The target is the bacterial large ribosomal subunit protein uL13.

Target sequence: MKTHQPKIAEIQRNWHLMDASKEPLGRLASSAAYLLIGKQRIDYAPNYDMGDYVVVNNAEKVNVTGKKSSQKVYRSHSGYPGGFKEVTFKRLLEKKPEEIIRKAVFGMLPDNRLKKFRMKRLMIVRDGSNPYADKFNNK

Starting minibinder: NEFLRELRRLARRYGVSEEMLDHIVDIAEDEADDVLEDEGDEEQYANLVAFFAYILFGLVAEEYLGDEAQEEVTEMYYRYKREN

Structure prediction before any mutation:
């Protein structure tokens, strides 16, 4: 008797909502990658795509200075005018907040054949809305 | 960090100021610290700094420097990643 492998339609995938304003970019991307891979699942298997869906909202509010910015001693050893440099990157982030998040998650996923399928389950929303809210009703 | 030295040479070729690159590196170090929460080793830290510097420089390249610069930094990073 041949071993049955599950069809894609047989895989039950959960939906997770992450708020980009509440975590620094690195932690946000690392957590999203973990969920997209599916390592949190009891039935996780590295050779199957058992990953979940991830919705990241508030992308326009992504913060690259970290969740510890109010307590972190920021030191400029090169004499940077911090206000000018910070404003410059703020404008770049305002233009392309989805892109920086997408690039960060992409880089944290393993480079294998499943990477493109995992990236298709990442949904990035600029504002605080959740256009996928009806998908979350089973929890 | 060999990736950061190569990134500085690339930045000079495309006219990115030393001040801008220093800012990119400062942000990259903050993000690496946030991921590791002061518990990673020196190699993990260096690799994360390289990763975030690549991401941030890529944003600058896409907006101001063009596709050739984007392709160069991407090739440079994935070469570094394979070797580290």
């Amino acid at each position: 008797m041949k071993t049955h492998q599950p069809k894609i339609a047989e895989i039950q995938r959960n939906w997770h909502l992450m708020d980009a304003s509440k975590e620094p970019l690195g932690r946000l991307a690392s957590s999203a990658a973990y969920l997209l891979i599916g390592k949190q699942r009891i039935d996780y298997a590295p050779n199957y795509d058992m990953g979940d869906y991830v919705v990241v909202n508030n992308a326009e509010k992504v913060n690259v200075t970290g969740k510890k910015s109010s307590q972190k001693v920021y030191r400029s050893h090169s004499g940077y005018p911090g206000g000018f440099k910070e404003v410059t990157f703020k404008r770049l982030l305002e233009k392309k907040p989805e892109e920086i998040i997408r690039k960060a998650v992409f880089g944290m996923l393993p480079d294998n054949r499943l990477k493109k399928f995992r990236m298709k389950r990442l949904m990035i929303v600029r504002d605080g809305s959740n256009p996928y809210a009806d998908k979350f009703n089973n929890k | 960090n060999e990736f950061l030295r190569e990134l500085r040479r690339l930045a000079r070729r495309y006219g990115v100021s030393e001040e801008m690159l220093d800012h990119i590196v400062d942000i990259a170090e903050d993000e690496a610290d946030d991921v590791l929460e002061d518990e990673g080793d020196e190699e993990q830290y260096a690799n994360l700094v390289a990763f975030f510097a690549y991401i941030l420089f890529g944003l600058v390249a896409e907006e101001y420097l063009g596709d050739e610069a984007q392709e160069e930094v991407t090739e440079m990073y994935y070469r570094y990643k394979r070797e580290n």

All structures and binding changes described here are computed predictions, not measurements.

## Variant 1: I55T

I55, in the binder's third helix, rests against target K103. I55T appears to leave predicted binding about the same, so the starting sequence remains the working design. Threonine still touches K103, and binder L56 and L59 pick up contacts nearby, perhaps making up for the smaller side chain.

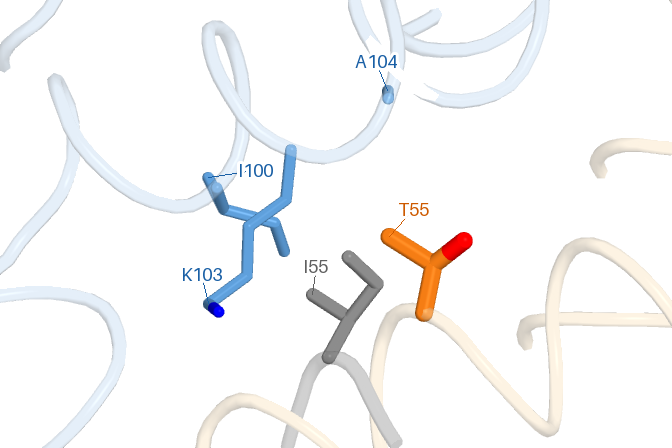
I55T near target I100, K103 and A104, with the old side chain gray, the new one orange and target residues blue. Each close-up shows one of several predicted models, with close polar atoms joined by dashes; only those that persist from model to model count as bonds in the text.

## Variant 2: V35H and L56E

Binder V35, in the second helix, lies against target G26, while L56, in the third, meets target F89. If V35H and L56E are engineered in, the target is expected to find the binder a far looser partner, and both are dropped. No reliable pose emerges. Histidine may crowd the target backbone, or glutamate may bury a charge beside an aromatic ring.

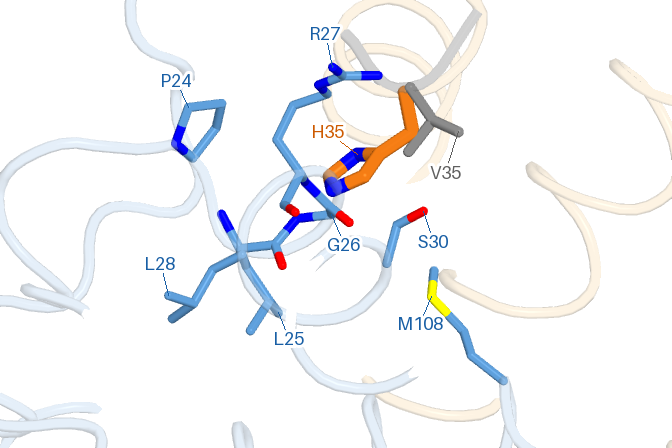
V35H laid onto the earlier pose, near target G26, R27 and M108.

## Variant 3: E62T and K81D

Binder E62 forms a salt bridge with target K96 but also sits near the like-charged target E99. K81, in the binder's fourth helix, pairs with target D111. As far as predicted binding goes, E62T with K81D is highly detrimental and is rejected. The pose becomes uncertain. Both mutations remove a charge partner, and D81 could also repel D111.

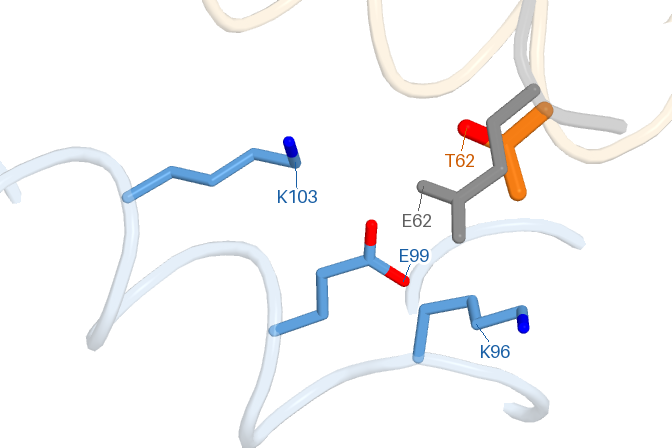
E62T near target K96, E99 and K103.

## Variant 4: H23F and D33E

In the binder's second helix, H23 touches target K85 and F89, while D33 has no steady partner. The sequence containing H23F and D33E is predicted to bind about as tightly as before and is not kept. F23 meets target E86 and F89, and the longer E33 forms a salt bridge with target K68. Exposed charge pairs often add little, because water competes for both partners.

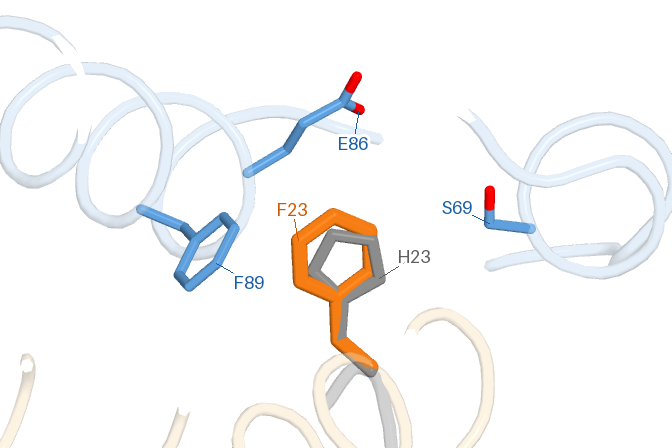
H23F near target S69, E86 and F89, with the old binder laid onto the new pose.

## Variant 5: I27Q

Binder I27 extends from the second helix to target V64 and F89. The predicted outcome of I27Q is a loss of binding, so isoleucine stays. The variant has no dependable pose. These nonpolar neighbors probably offer the glutamine amide nothing to replace its hydrogen bonds with water.

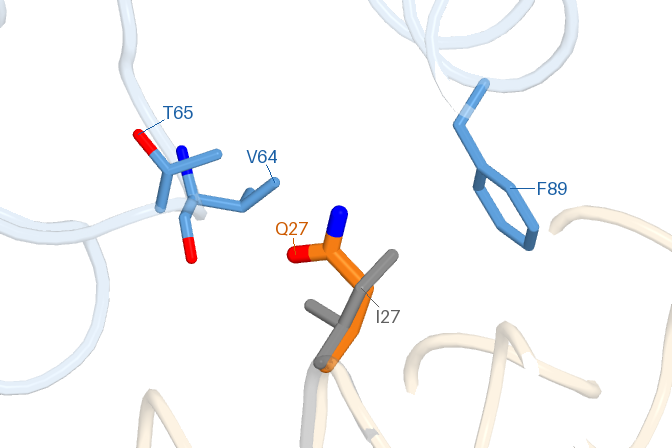
I27Q laid onto the earlier pose, near target V64, T65 and F89.

## Variant 6: D26N and D34N

Binder D26 touches and hydrogen-bonds to target Y74, and D34 lies against target P24. Together, D26N and D34N appear to improve predicted binding, giving a new working design. N26 has no steady partner, while N34 stays on P24. Shedding negative charge may make this acidic helix easier to bury, though the contacts do not explain the gain or assign it to either mutation.

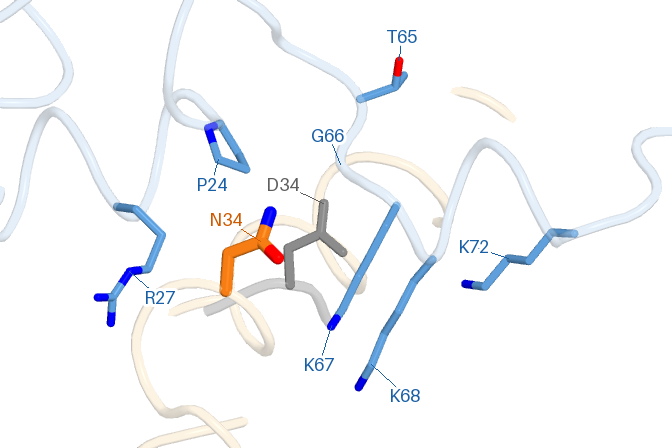
D34N near target P24, R27 and T65.

## Variant 7: H23L and V60F

Binder H23 now touches target Y74 and F89, and V60, in the third helix, also meets F89. With H23L and V60F, the target is expected to find the binder an essentially unchanged partner, so the working design stands. L23 contacts target E86 and F89, and F60 reaches target L92. Binder E62 loses its salt bridge to target K96, possibly offsetting the new packing.

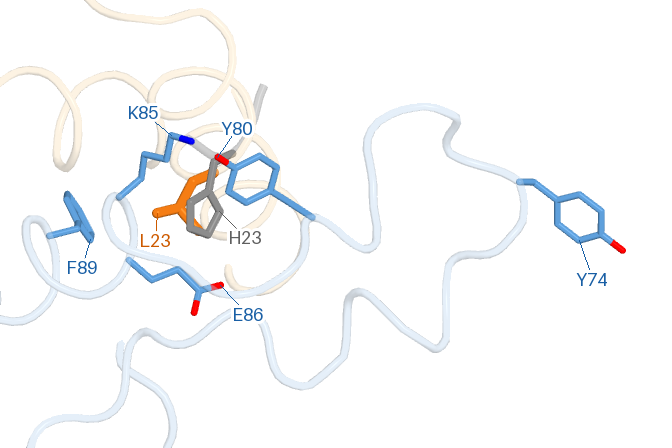
H23L near target Y74, E86 and F89.

## Variant 8: I27H and F52L

Binder I27 contacts target V64, while F52, in the third helix, covers target G26 and M108. For predicted binding, I27H with F52L is strongly detrimental and is discarded. The binder cannot be placed reliably. Histidine may repeat the polarity problem of Q27, and leucine may cover the exposed backbone at G26 less well than a flat ring.

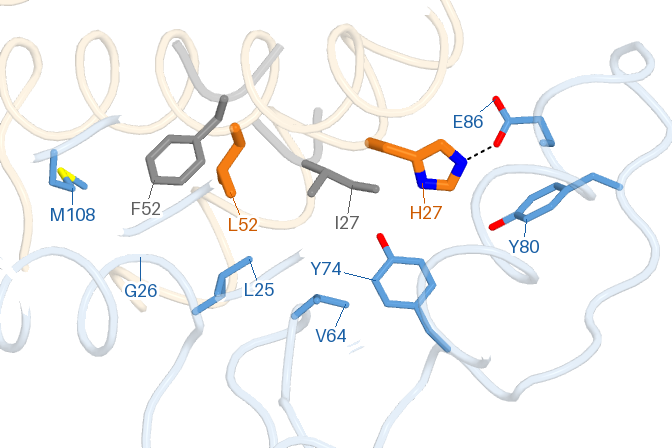
I27H and F52L near target G26, V64 and M108.

## Variant 9: D38G and V60F

D38 sits in a binder loop with no steady target contact, and V60 touches target F89. The sequence containing D38G and V60F is predicted to bind more tightly and becomes the working design. G38 makes no steady contact either, and F60 only grazes target T88, F89 and L92. Since V60F brought no gain alongside H23L, a more flexible or less acidic loop may contribute.

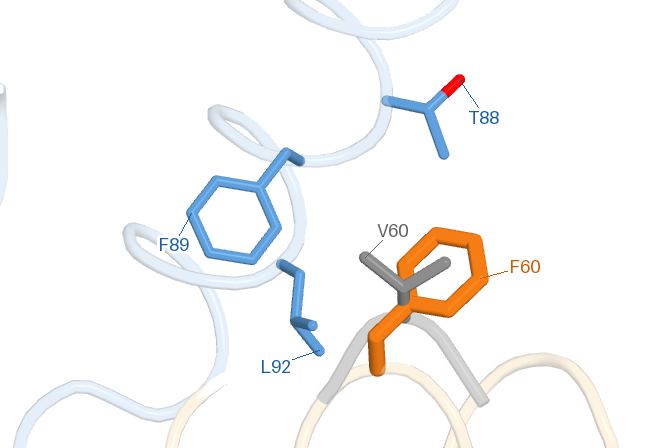
V60F near target T88, F89 and L92.

## Variant 10: I55A

Binder I55 still leans on target K103. The computed outcome of I55A is weaker binding, and it is not adopted. Alanine scarcely reaches K103, although binder I24 and L56 gain contacts with target F89 and I100. In this background, alanine may leave a gap that the larger threonine did not leave in variant 1.

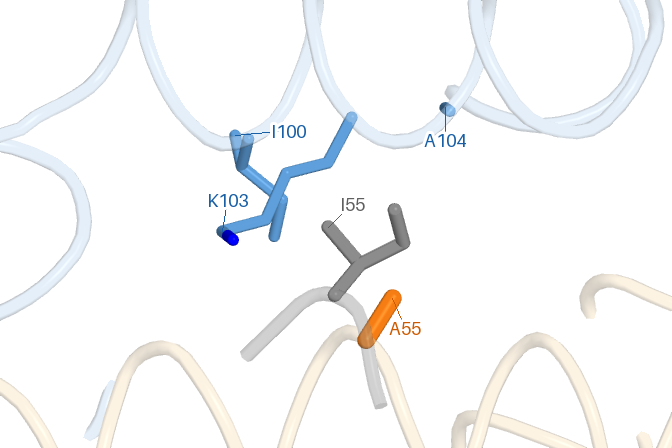
I55A near target I100, K103 and A104.

## Variant 11: H23K and N34D

Binder H23 lies against target E86, and N34 against target P24. H23K with N34D appears to impair predicted binding severely, so neither is kept. K23 forms a salt bridge with E86, and D34 still touches P24, leaving the loss unexplained by contacts. Restoring the charge at 34 may undo the benefit of variant 6, or lysine may be costly to bury.

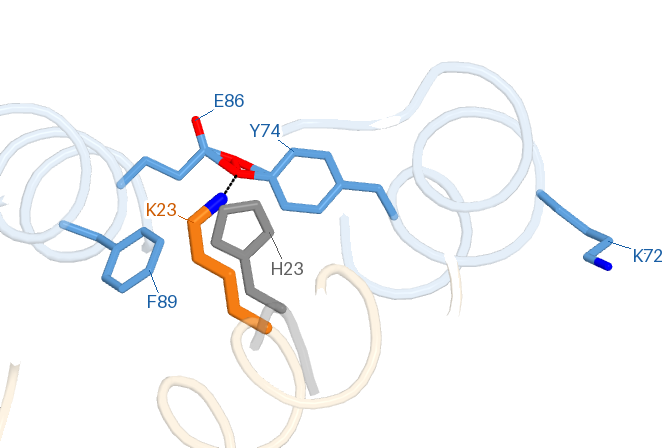
H23K near target Y74, E86 and F89.

## Variant 12: D30E and K81L

D30, in the binder's second helix, touches target G66, while K81 pairs with target D111. If D30E and K81L are introduced, the target is expected to find the binder a looser partner, and the pair is rejected. E30 shifts to target K68, and L81 has no steady contact. The lost salt bridge is a plausible cause, consistent with variant 3, though neither variant isolates it.

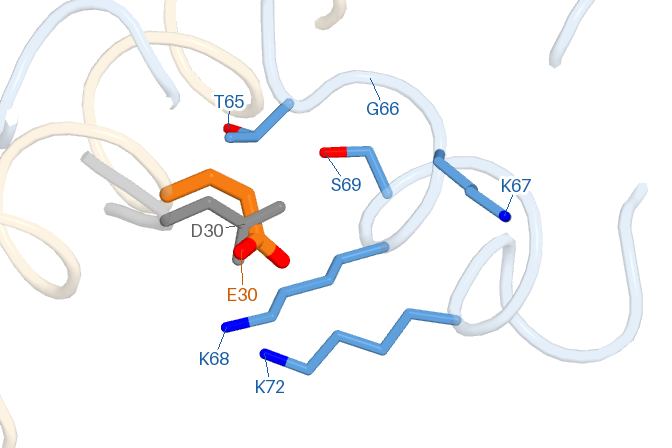
D30E near target G66, K67 and K68.

## Variant 13: D30N

Binder D30 sits against the target loop at G66. As far as predicted binding goes, D30N is roughly neutral, and aspartate stays. N30 hydrogen-bonds to the backbone of target T65 and touches G66 and K67, while binder N26 bonds to the K67 backbone. These bonds may simply replace ones made with water.

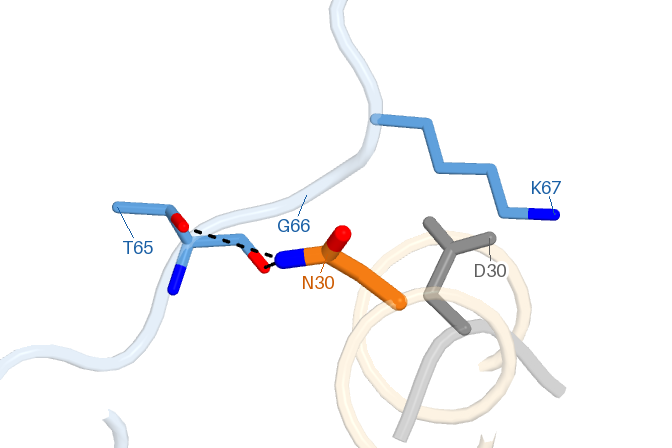
D30N near target T65, G66 and K67.

## Variant 14: F51M

F51, in the binder's third helix, lies across target A104, G107 and M108. The sequence containing F51M is predicted to bind more tightly and becomes the working design. M51 keeps G107 and M108, while binder I55 gains target A104, F52 gains target L25, and I24 gains target F89. Flexible methionine probably lets its neighbors settle closer than the rigid ring did.

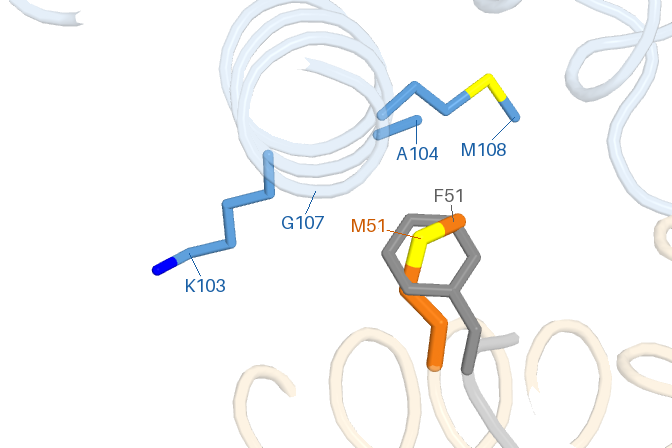
F51M near target A104, G107 and M108.

## Variant 15: E31D and F52K

Binder E31, in the second helix, hydrogen-bonds to the backbone of target L25 and G26. Binder F52 covers those same residues and target M108. The predicted outcome of E31D with F52K is a large loss of binding, and both are dropped. No trustworthy pose remains. Aspartate may be too short to reach the backbone, and lysine would bring charge into a nonpolar patch.

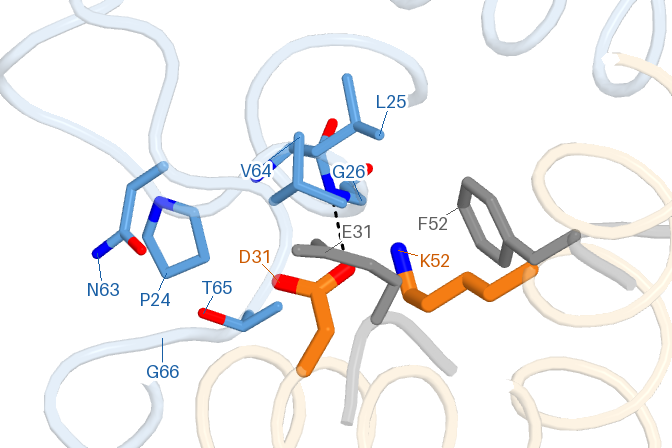
E31D and F52K near target P24, L25 and G26.

## Variant 16: H23L and I55A

Binder H23 touches target F89, and I55 contacts target K103 and A104. H23L with I55A appears to improve predicted binding, and both enter the working design. L23 spans target E86, F89 and K90, while A55 keeps K103. Binder L56 and L59 gain target I100 and L92, although F52 loses L25 and M108. Neither mutation helped in its earlier setting, so the gain may depend on their pairing or on M51 changing how the helix sits.

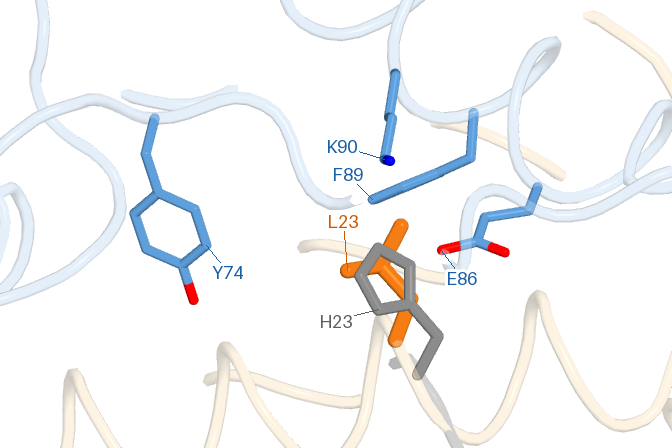
H23L near target E86, F89 and K90.

## Variant 17: N34T

Binder N34 rests on target P24. With N34T, the target is expected to find the binder a looser partner, so asparagine stays. T34 keeps P24 and adds a backbone hydrogen bond to target R27, but binder V35 loses target M108. Threonine, branched close to the backbone, may disturb the end of this helix.

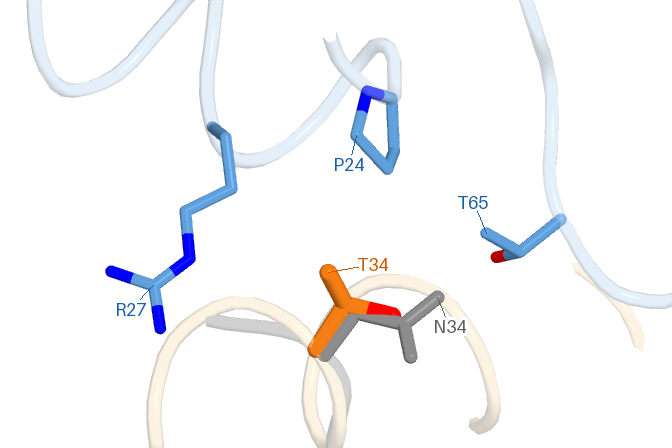
N34T near target P24, R27 and T65, with the old binder laid onto the new pose.

## Variant 18: F52L and L59I

Binder F52 covers target G26, and L59 nestles among target L92, K96, E99, I100 and K103. For predicted binding, F52L with L59I is highly detrimental and is rejected. The pose shifts: L52 moves to target L25, I59 loses K96, and binder E31 loses its hydrogen bond to G26. Both residues remain hydrophobic, which suggests that shape matters at one or both sites.

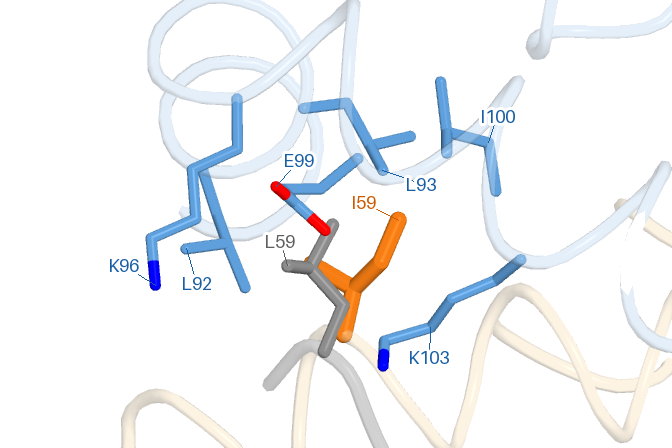
L59I near target L92, K96, I100 and K103.

## What the target wants

The best design is variant 16, which carries H23L, D26N, D34N, D38G, F51M, I55A and V60F. It has a confidently modelled interface and is predicted to bind far better than the start.

Final sequence: NEFLRELRRLARRYGVSEEMLDLIVNIAEDEADNVLEGEGDEEQYANLVAMFAYALFGLFAEEYLGDEAQEEVTEMYYRYKREN

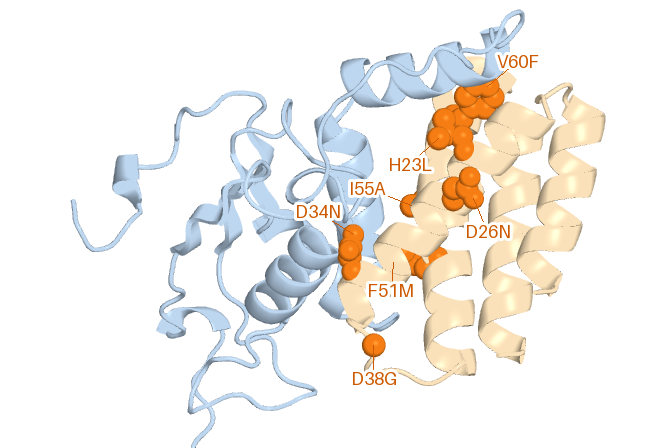
The final complex, with the target pale blue, the binder pale orange and side chains that differ from the start as orange spheres.

The predictions favor a hydrophobic core, with binder M20, L23, I24, L56 and F60 around target F89, I27 on target V64, and L59 beside target L92 and I100. Against target G107 and M108, they prefer flexible methionine to phenylalanine at binder position 51. Alanine at 55 is favored only in company with L23 and M51.

At target G26, the favored designs keep the ring of binder F52 and the backbone hydrogen bond from E31, with asparagine at 34 beside target P24. Around the rim, they pair binder E37 with target R27, E62 with K103, E63 with K95 and K96, and K81 with D111.

The predictions argue against a polar residue at binder position 27 and threonine at 34. They also disfavor replacing F52 or K81 and putting a charge at 56, although those changes were tested only in pairs. Extra salt bridges and hydrogen bonds do not guarantee a predicted gain, so favor close nonpolar fit and judge each mutation alongside its neighbors.